Mutating a minibinder against an archaeal acyltransferase-family protein

The target was the UDP-3-O-[3-hydroxymyristoyl] glucosamine N-acyltransferase non-repeat region domain-containing protein from a Thermoproteota archaeon.

Target sequence: MTFTNDMYPRAVSDSWEICKTLVKKGASIGANATIICNTTLGEYCMIGSGAVVTRDVPAHGLVVGNPARLVGYVCKCGQPLKDEISRDDKSIKMQCSKCNNETVISIKK

Starting sequence of the 74-residue binder: EYYEFDGYIIKVEKKEDGKYSYKIITVTDKDGNEYTFKAEKYHYNYGFTIRYIDDDDTIEMDQKLFRFLFEIAQ

Predicted structure:
């Protein structure tokens, strides 16, 4: 939350319909999180409680803290992913220890 | 329960699974588009969360709507 000085509060507040966050399917947002505008919350990502998100969050990404940092990945079911099956130049395949789903994490395009 | 906020119509329904309770939030915008969220408690690193569960679209959220959803869903 920002109480701006007098310099440009009107420009910030008036024009900030662009202050939007794109929330993709399955994205979860924890209580008291703050999401800075012009960000995309990737599919099935998890925003930790109280996190301050200042950048796009990758699909399945788990971010925590202020400023939020990527600390891992989560399954569609919400379980933290820990078991890597395979990896190549563009992706990491991980398996959920709880539901056994496989998730492909994109690391390069 | 129904709420009006910033041009949105918001419906909150309490649901119970025998193990836990949760809420389904349906947000309808000015054009009649509906967006569905699930509000529930997680004990891991997440705490209370609201999750966008609609399969079809990406929703554009502003912070005012998001904060309001947390206020009414907890």
């Amino acid at each position: 939350m920002t109480f701006t000085n007098d310099m440009y509060p009107r420009a910030v507040s008036d024009s900030w319909e662009i202050c939007k966050t794109l929330v993709k399917k399955g994205a979860s947002i924890g209580a008291n999180a703050t999401i800075i505008c012009n960000t995309t919350l990737g599919e099935y990502c998890m925003i930790g409680s109280g996190a301050v998100v200042t950048r796009d969050v990758p699909a399945h990404g788990l971010v925590v803290g202020n400023p939020a940092r990527l600390v891992g990945y989560v399954c569609k079911c919400g379980q933290p992913l820990k078991d890597e099956i395979s990896r190549d130049d563009k992706s990491i395949k991980m398996q959920c220890s709880k539901c056994n789903n496989e998730t492909v994490i994109s690391i390069k395009k | 329960e129904y709420y009006e906020f910033d041009g949105y119509i918001i419906k909150v329904e309490k649901k119970e699974d025998g193990k836990y309770s949760y809420k389904i939030i349906t947000v309808t915008d000015k054009d009649g588009n509906e967006y569905t969220f699930k509000a529930e408690k997680y004990h891991y690193n997440y705490g209370f969360t609201i999750r966008y569960i609609d399969d079809d679209d990406t929703i554009e959220m502003d912070q005012k709507l998001f904060r309001f959803l947390f206020e009414i869903a907890q």

All structures and binding effects described here were predicted by computer, not measured.

The first mutant carried F70->Q in the binder's helix, and its predicted binding was essentially unchanged. Phenylalanine had rested against target I29, G30 and A31, whereas glutamine hydrogen-bonded to the backbone of target N32. Binder F66 also reached target I35, while binder T49 and R51 lost some packing. Gains and losses may have cancelled. The starting design remained the parent sequence, the best so far and the basis for the next mutant.

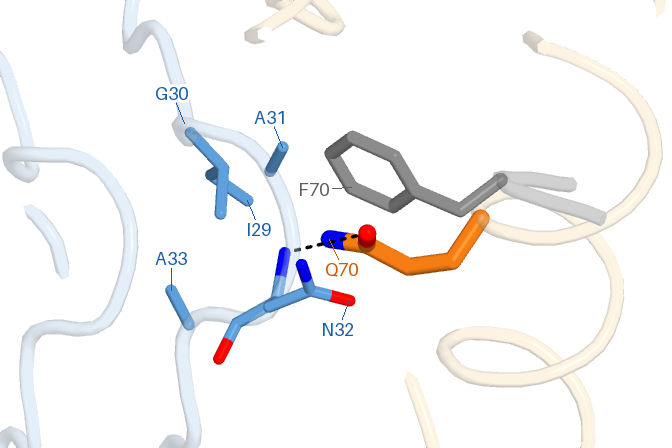
F70->Q near target I29 to A33, with the old side chain in gray, the new one in orange and target residues in blue. In every panel, a dashed line is a polar contact in that particular model; the text counts only contacts that most of the models share.

F70->Y, at the same position, was expected to hurt binding and was not kept. Tyrosine still touched target A31 but lost I29 and G30. Unlike the flexible glutamine, it gained no hydrogen bond in return, so the added hydroxyl may have displaced the ring without finding a partner.

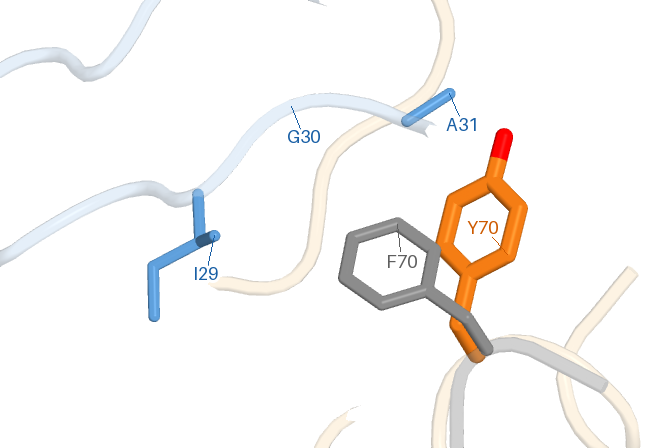
F70->Y beside target I29, G30 and A31.

The loop mutation F48->L left predicted binding about the same. Both residues hydrogen-bonded to target A31 backbone to backbone, an interaction that needs no particular side chain. Binder Y44 lost its contact with target P80 at no evident cost. The parent sequence kept F48.

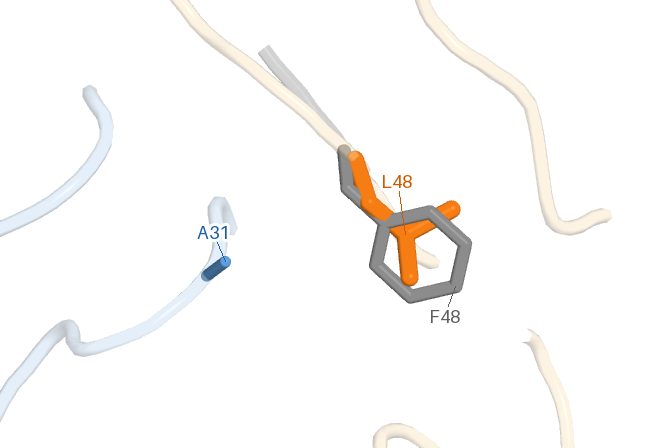
F48->L beside target A31.

R67->G, in the helix, made no real difference to predicted binding and was set aside. Arginine had only grazed target T34, and glycine made no lasting contact, so there was probably little to lose at the interface.

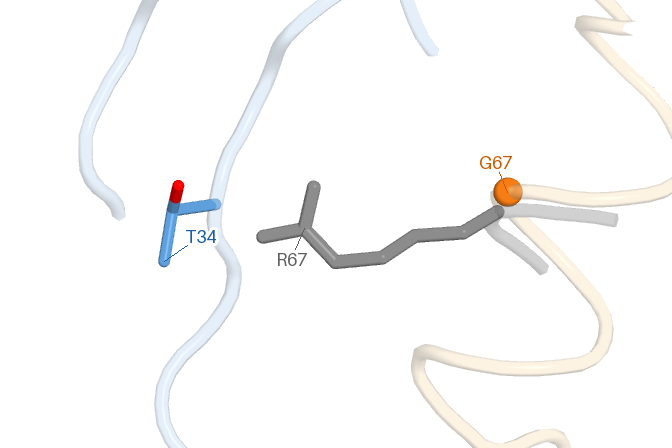
R67->G near target T34.

With the loop mutations G47->A and D54->W together, predicted binding was reduced. Alanine turned a faint contact with target S49 into packing, but tryptophan, like the aspartate before it, only brushed target K25. Binder T49 lost target G30, and binder R51 lost target A27. Alanine may have restricted a bend that glycine allowed, or the large ring may have been poorly accommodated. The pair could not separate these possibilities, and neither mutation was kept.

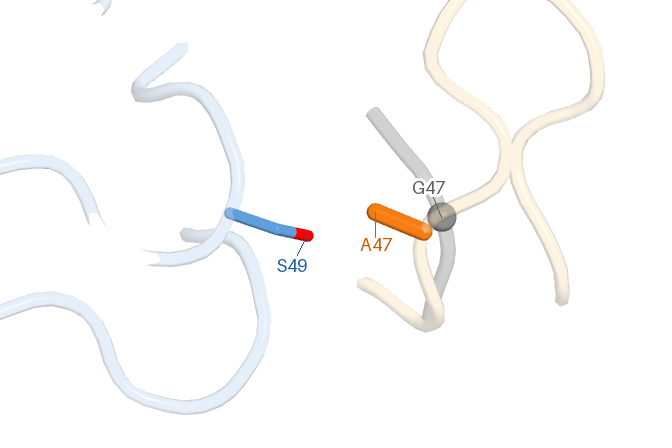
G47->A next to target S49.

T58->D, in a binder loop, was predicted to boost binding. Aspartate retained threonine's packing against target L22 and K24 and added a salt bridge to K24. Pairing a carboxylate with that lysine's positive charge probably explained the gain, even though binder E60 lost its contact with target L22. This mutant became the parent sequence.

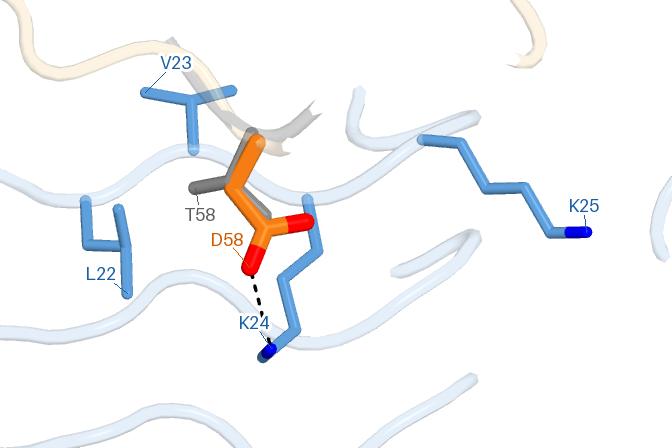
T58->D alongside target L22, V23, K24 and K25.

Combining E60->W with F70->L was predicted to diminish binding. On the binder's sixth strand, tryptophan extended glutamate's contact with target K20 to T21 and L22, but removed a negative charge beside the lysine. Leucine only skimmed target I29, G30 and A33, giving up the firmer packing of phenylalanine. Binder I50 and F66 gained contacts with target I29 and I35, respectively, but these evidently did not compensate. Either mutation could have been responsible, and both were dropped.

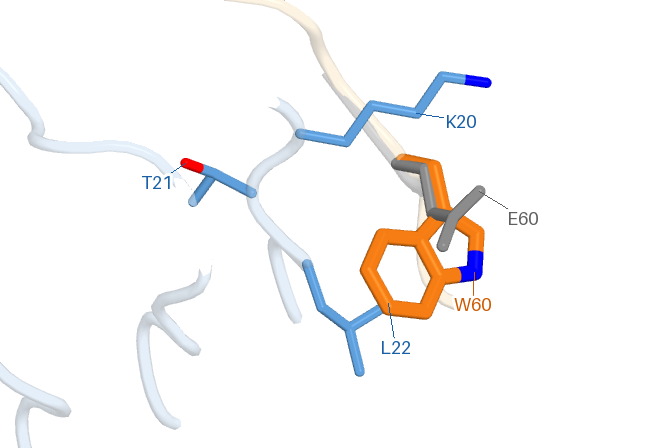
E60->W beside target K20, T21 and L22.

Predicted binding was reduced by I59->E, also on the sixth strand. The backbone hydrogen bond with target V23 survived, but the side-chain packing against that valine disappeared. A charged group is a poor partner for a hydrophobic one, which suggested that this position needed nonpolar contact as well as strand pairing. I59 stayed.

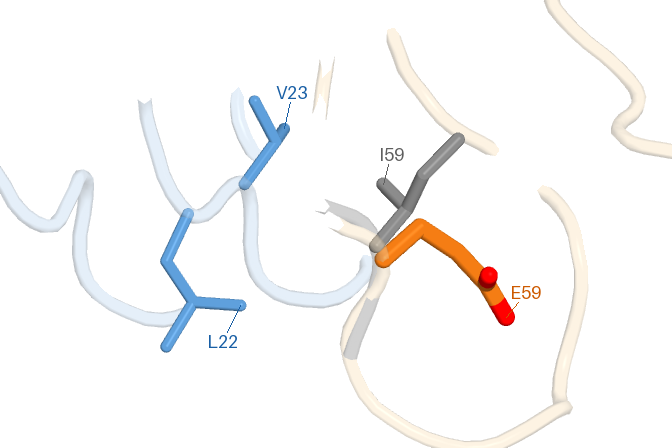
I59->E next to target L22 and V23.

D62->S and Q63->M, where the binder's loop entered the helix, were together expected to help. Aspartate had lain at the fringe of target C19 and K20, while serine settled against K20. Methionine exchanged glutamine's hydrogen bond to the backbone of target I35 for packing against T34. A closer fit may have outweighed the lost bond, though neither mutation could be credited alone. Both entered the parent sequence.

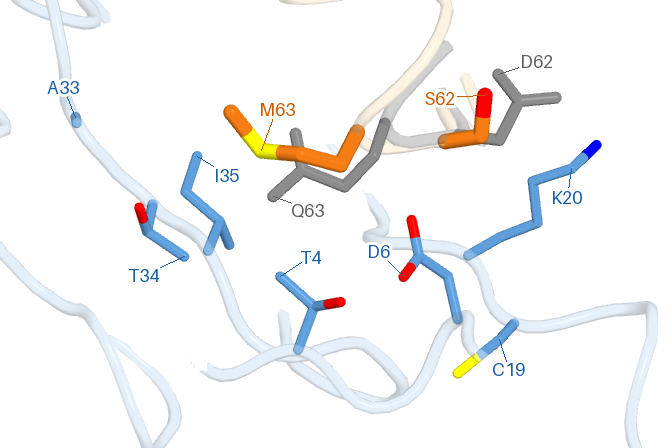
D62->S and Q63->M, with target residues including C19, K20, T34 and I35.

For the loop mutation D57->K, predicted binding was improved. Neither residue made a persistent contact with the target, and the only change noted elsewhere was that binder Y44 lost target G78, so the contacts did not explain the result. One possibility was that lysine eased repulsion within the binder's run of aspartates from 54 to 58. K57 was carried forward.

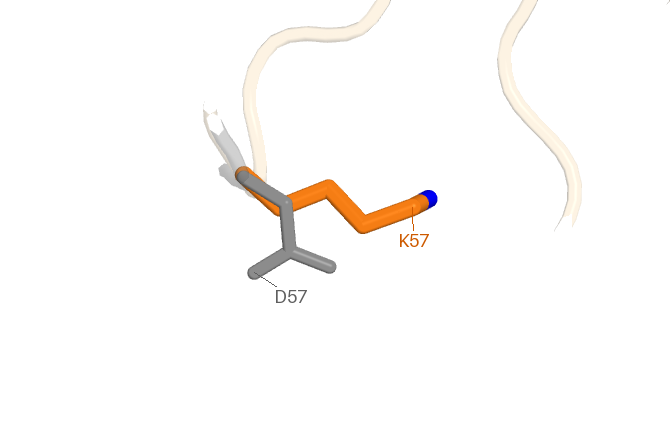
D57->K, with no target residue close enough to be drawn.

The mutant pairing Y46->G with I50->L was expected to hurt binding. In the loop, tyrosine had made a backbone hydrogen bond to target S49, whereas glycine had no stable contact. On the fifth strand, leucine preserved isoleucine's backbone bond with target I29. Binder M63 also lost a contact with target I35. A loop loosened by glycine was a plausible cause, although the mutations were not tested separately. The parent sequence stayed as it was.

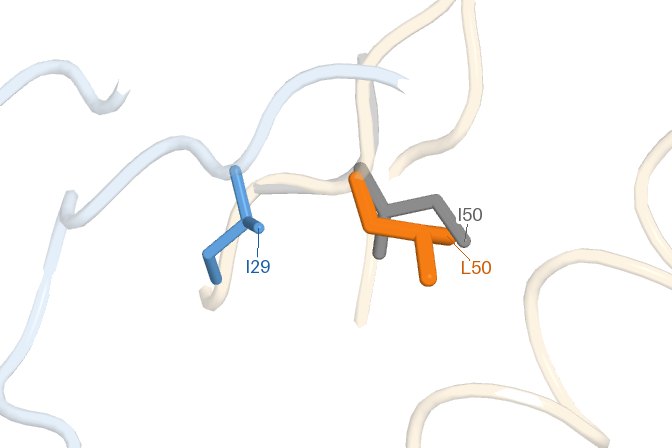
I50->L beside target I29.

D55->E had no appreciable effect on predicted binding. The longer side chain lay against target K25, which aspartate had only just reached, but no salt bridge appeared. Extra contact from this loop position seemed to be worth little, and D55 was retained.

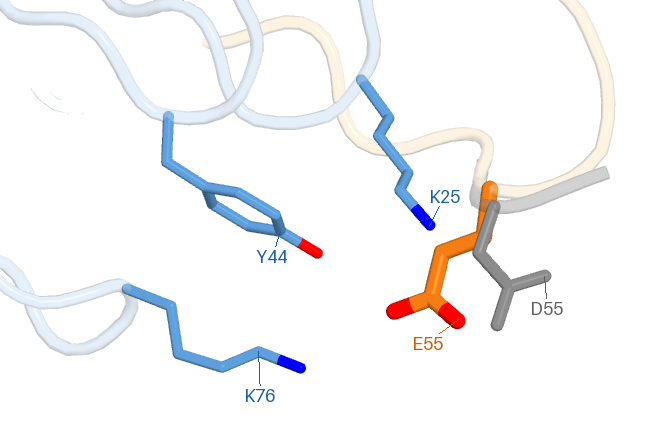
D55->E near target K25, Y44 and K76.

When T49->I was combined with D58->I, predicted binding was sharply reduced. I49, on the fifth strand, kept threonine's contact with target I29 and added M46. I58 still lay against target L22 and K24 but could not form the salt bridge. Elsewhere, binder E60 regained target L22 and binder M63 lost target T34. The earlier benefit of T58->D made the missing charge a likely contributor, though I49 may have shared in so large a loss. Both mutations were discarded.

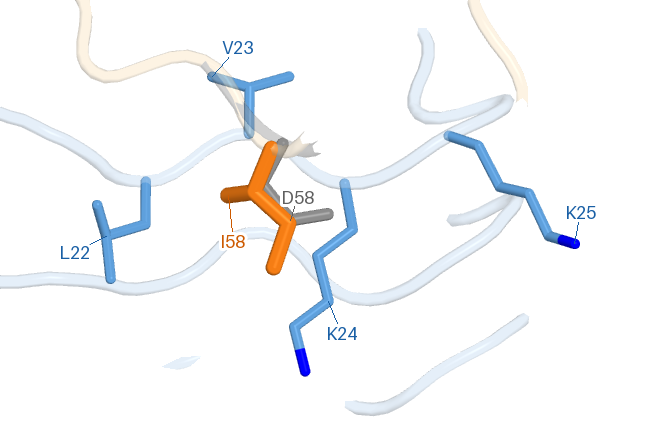
D58->I alongside target L22, V23, K24 and K25.

With M61->V on the sixth strand, predicted binding held level. Valine reproduced both methionine's backbone hydrogen bond with target T21 and its packing against target V23. A shorter hydrophobic side chain apparently sufficed, but it offered no advantage and M61 remained.

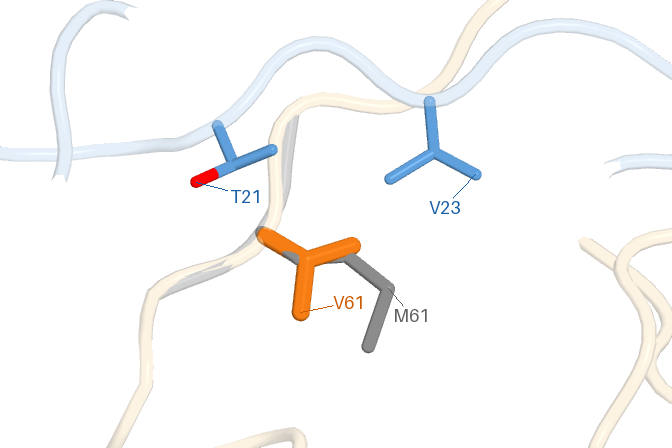
M61->V beside target T21 and V23.

The loop mutation Y44->H was expected neither to help nor to hurt. Tyrosine had leaned on target Q79 and P80, while histidine touched G78 and hydrogen-bonded to the backbone of C77. The smaller, more polar ring seemed to have found a comparable way to engage the same target loop. The parent sequence kept its tyrosine.

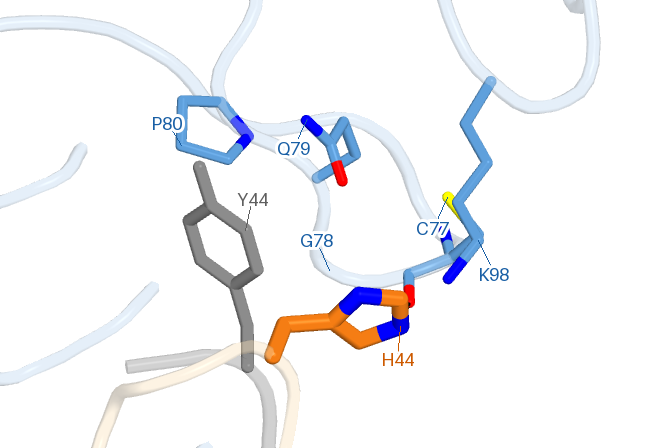
Y44->H near target C77, G78, Q79, P80 and K98.

I50->L and F70->Q, applied together, were predicted to boost binding. Leucine maintained the backbone bond with target I29. Glutamine replaced phenylalanine's packing on target I29 to A31 with hydrogen bonds to the backbone of G30 and A33. Binder N45 also came to rest against target G48 and S49, hydrogen-bonding to the S49 backbone. In exchange, binder F48 lost its backbone bond with target A31, binder T49 lost target I29, and binder M63 lost target T34.

F70->Q alone had been neutral in the starting design, and I50->L had appeared only in an unfavorable pair. The gain may therefore have come from leucine, from the combination or from the changed background. Both mutations joined the parent sequence.

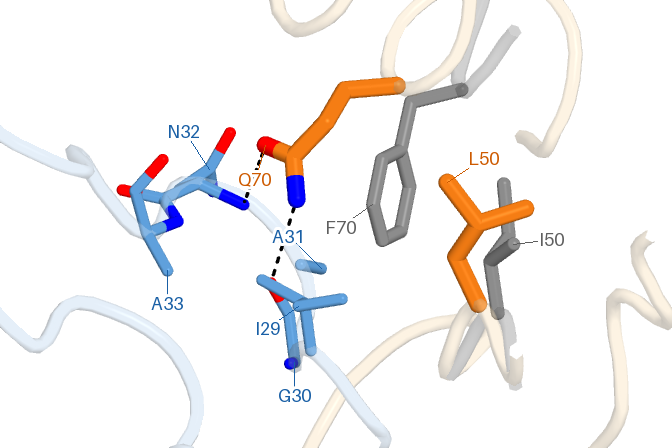
I50->L and F70->Q around target I29 to A33.

Y46->Q with K64->A was predicted to diminish binding. Tyrosine had nestled against target A31 and S49 and made a backbone hydrogen bond to S49, but glutamine made only glancing contact with either. Neighboring binder N45 lost its packing and hydrogen bond with S49 too. Helix position 64 had no sustained target contact as lysine or alanine. As with Y46->G, this suggested that tyrosine helped seat the loop, though a second mutation again prevented a firm conclusion. Neither was adopted.

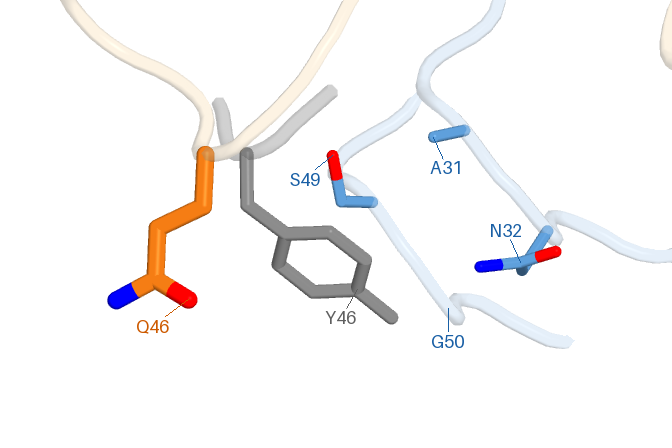
Y46->Q near target A31, N32, S49 and G50.

The loop pair D54->P and D55->E was expected to hurt. Proline, like aspartate, stayed at the margin of target K25, while glutamate lay against K25 and hydrogen-bonded to the target's Y44. Binder F48 recovered its backbone bond with target A31, but binder N45 lost packing with target G48 and S49, and binder Y46 lost target A31. Since D55->E alone had been neutral in an earlier parent sequence, proline's rigid backbone was the likelier cause. The pair was not kept.

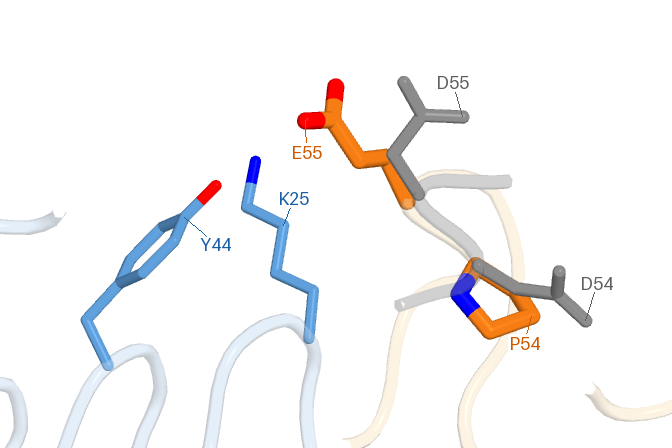
D54->P and D55->E near target K25 and Y44.

The best design overall carried I50->L, D57->K, T58->D, D62->S, Q63->M and F70->Q. Its predicted binding was greatly improved over the start, and its interface was modelled with confidence.

Final sequence: EYYEFDGYIIKVEKKEDGKYSYKIITVTDKDGNEYTFKAEKYHYNYGFTLRYIDDDKDIEMSMKLFRFLQEIAQ

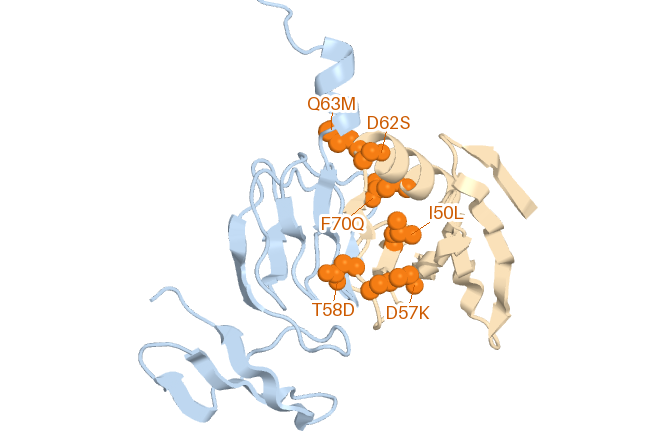
The final complex, with the target in pale blue, the binder in pale orange and side chains that differ from the start as orange spheres.

Taken together, the predictions favored a binder that paired its backbone with the target's strands: binder L50 with target I29, Y52 with G26 and A27, I59 with V23, and M61 with T21. Hydrophobic side chains reinforced this pairing. Binder Y52, I59 and M61 covered target V23, with valine tolerated at 61, and binder F66 covered target I29 and I35. The clearest charge preference was for aspartate at binder position 58, opposite target K24. Lysine was favored over aspartate at 57, without direct contact, and S62 and M63 were favored as a pair.

Around the target's loops, the predictions favored keeping binder Y46, which met target A31 and S49 while its neighbor N45 bonded to the S49 backbone. Binder Y42 and Y44 lay against the target loop from G78 to P80, with histidine tolerated at 44. Position 70 accepted phenylalanine for packing or glutamine for hydrogen bonds to the target backbone, the latter doing best alongside L50.

The predictions argued most directly against glutamate at binder position 59 and tyrosine at 70. On the weaker evidence of paired mutations, they also discouraged replacing Y46, removing the acid at 58 or 60, and placing tryptophan or proline at 54. Several mutants gained contacts while predicted binding fell, so the chemistry of a contact appeared to matter more than simply touching more of the target.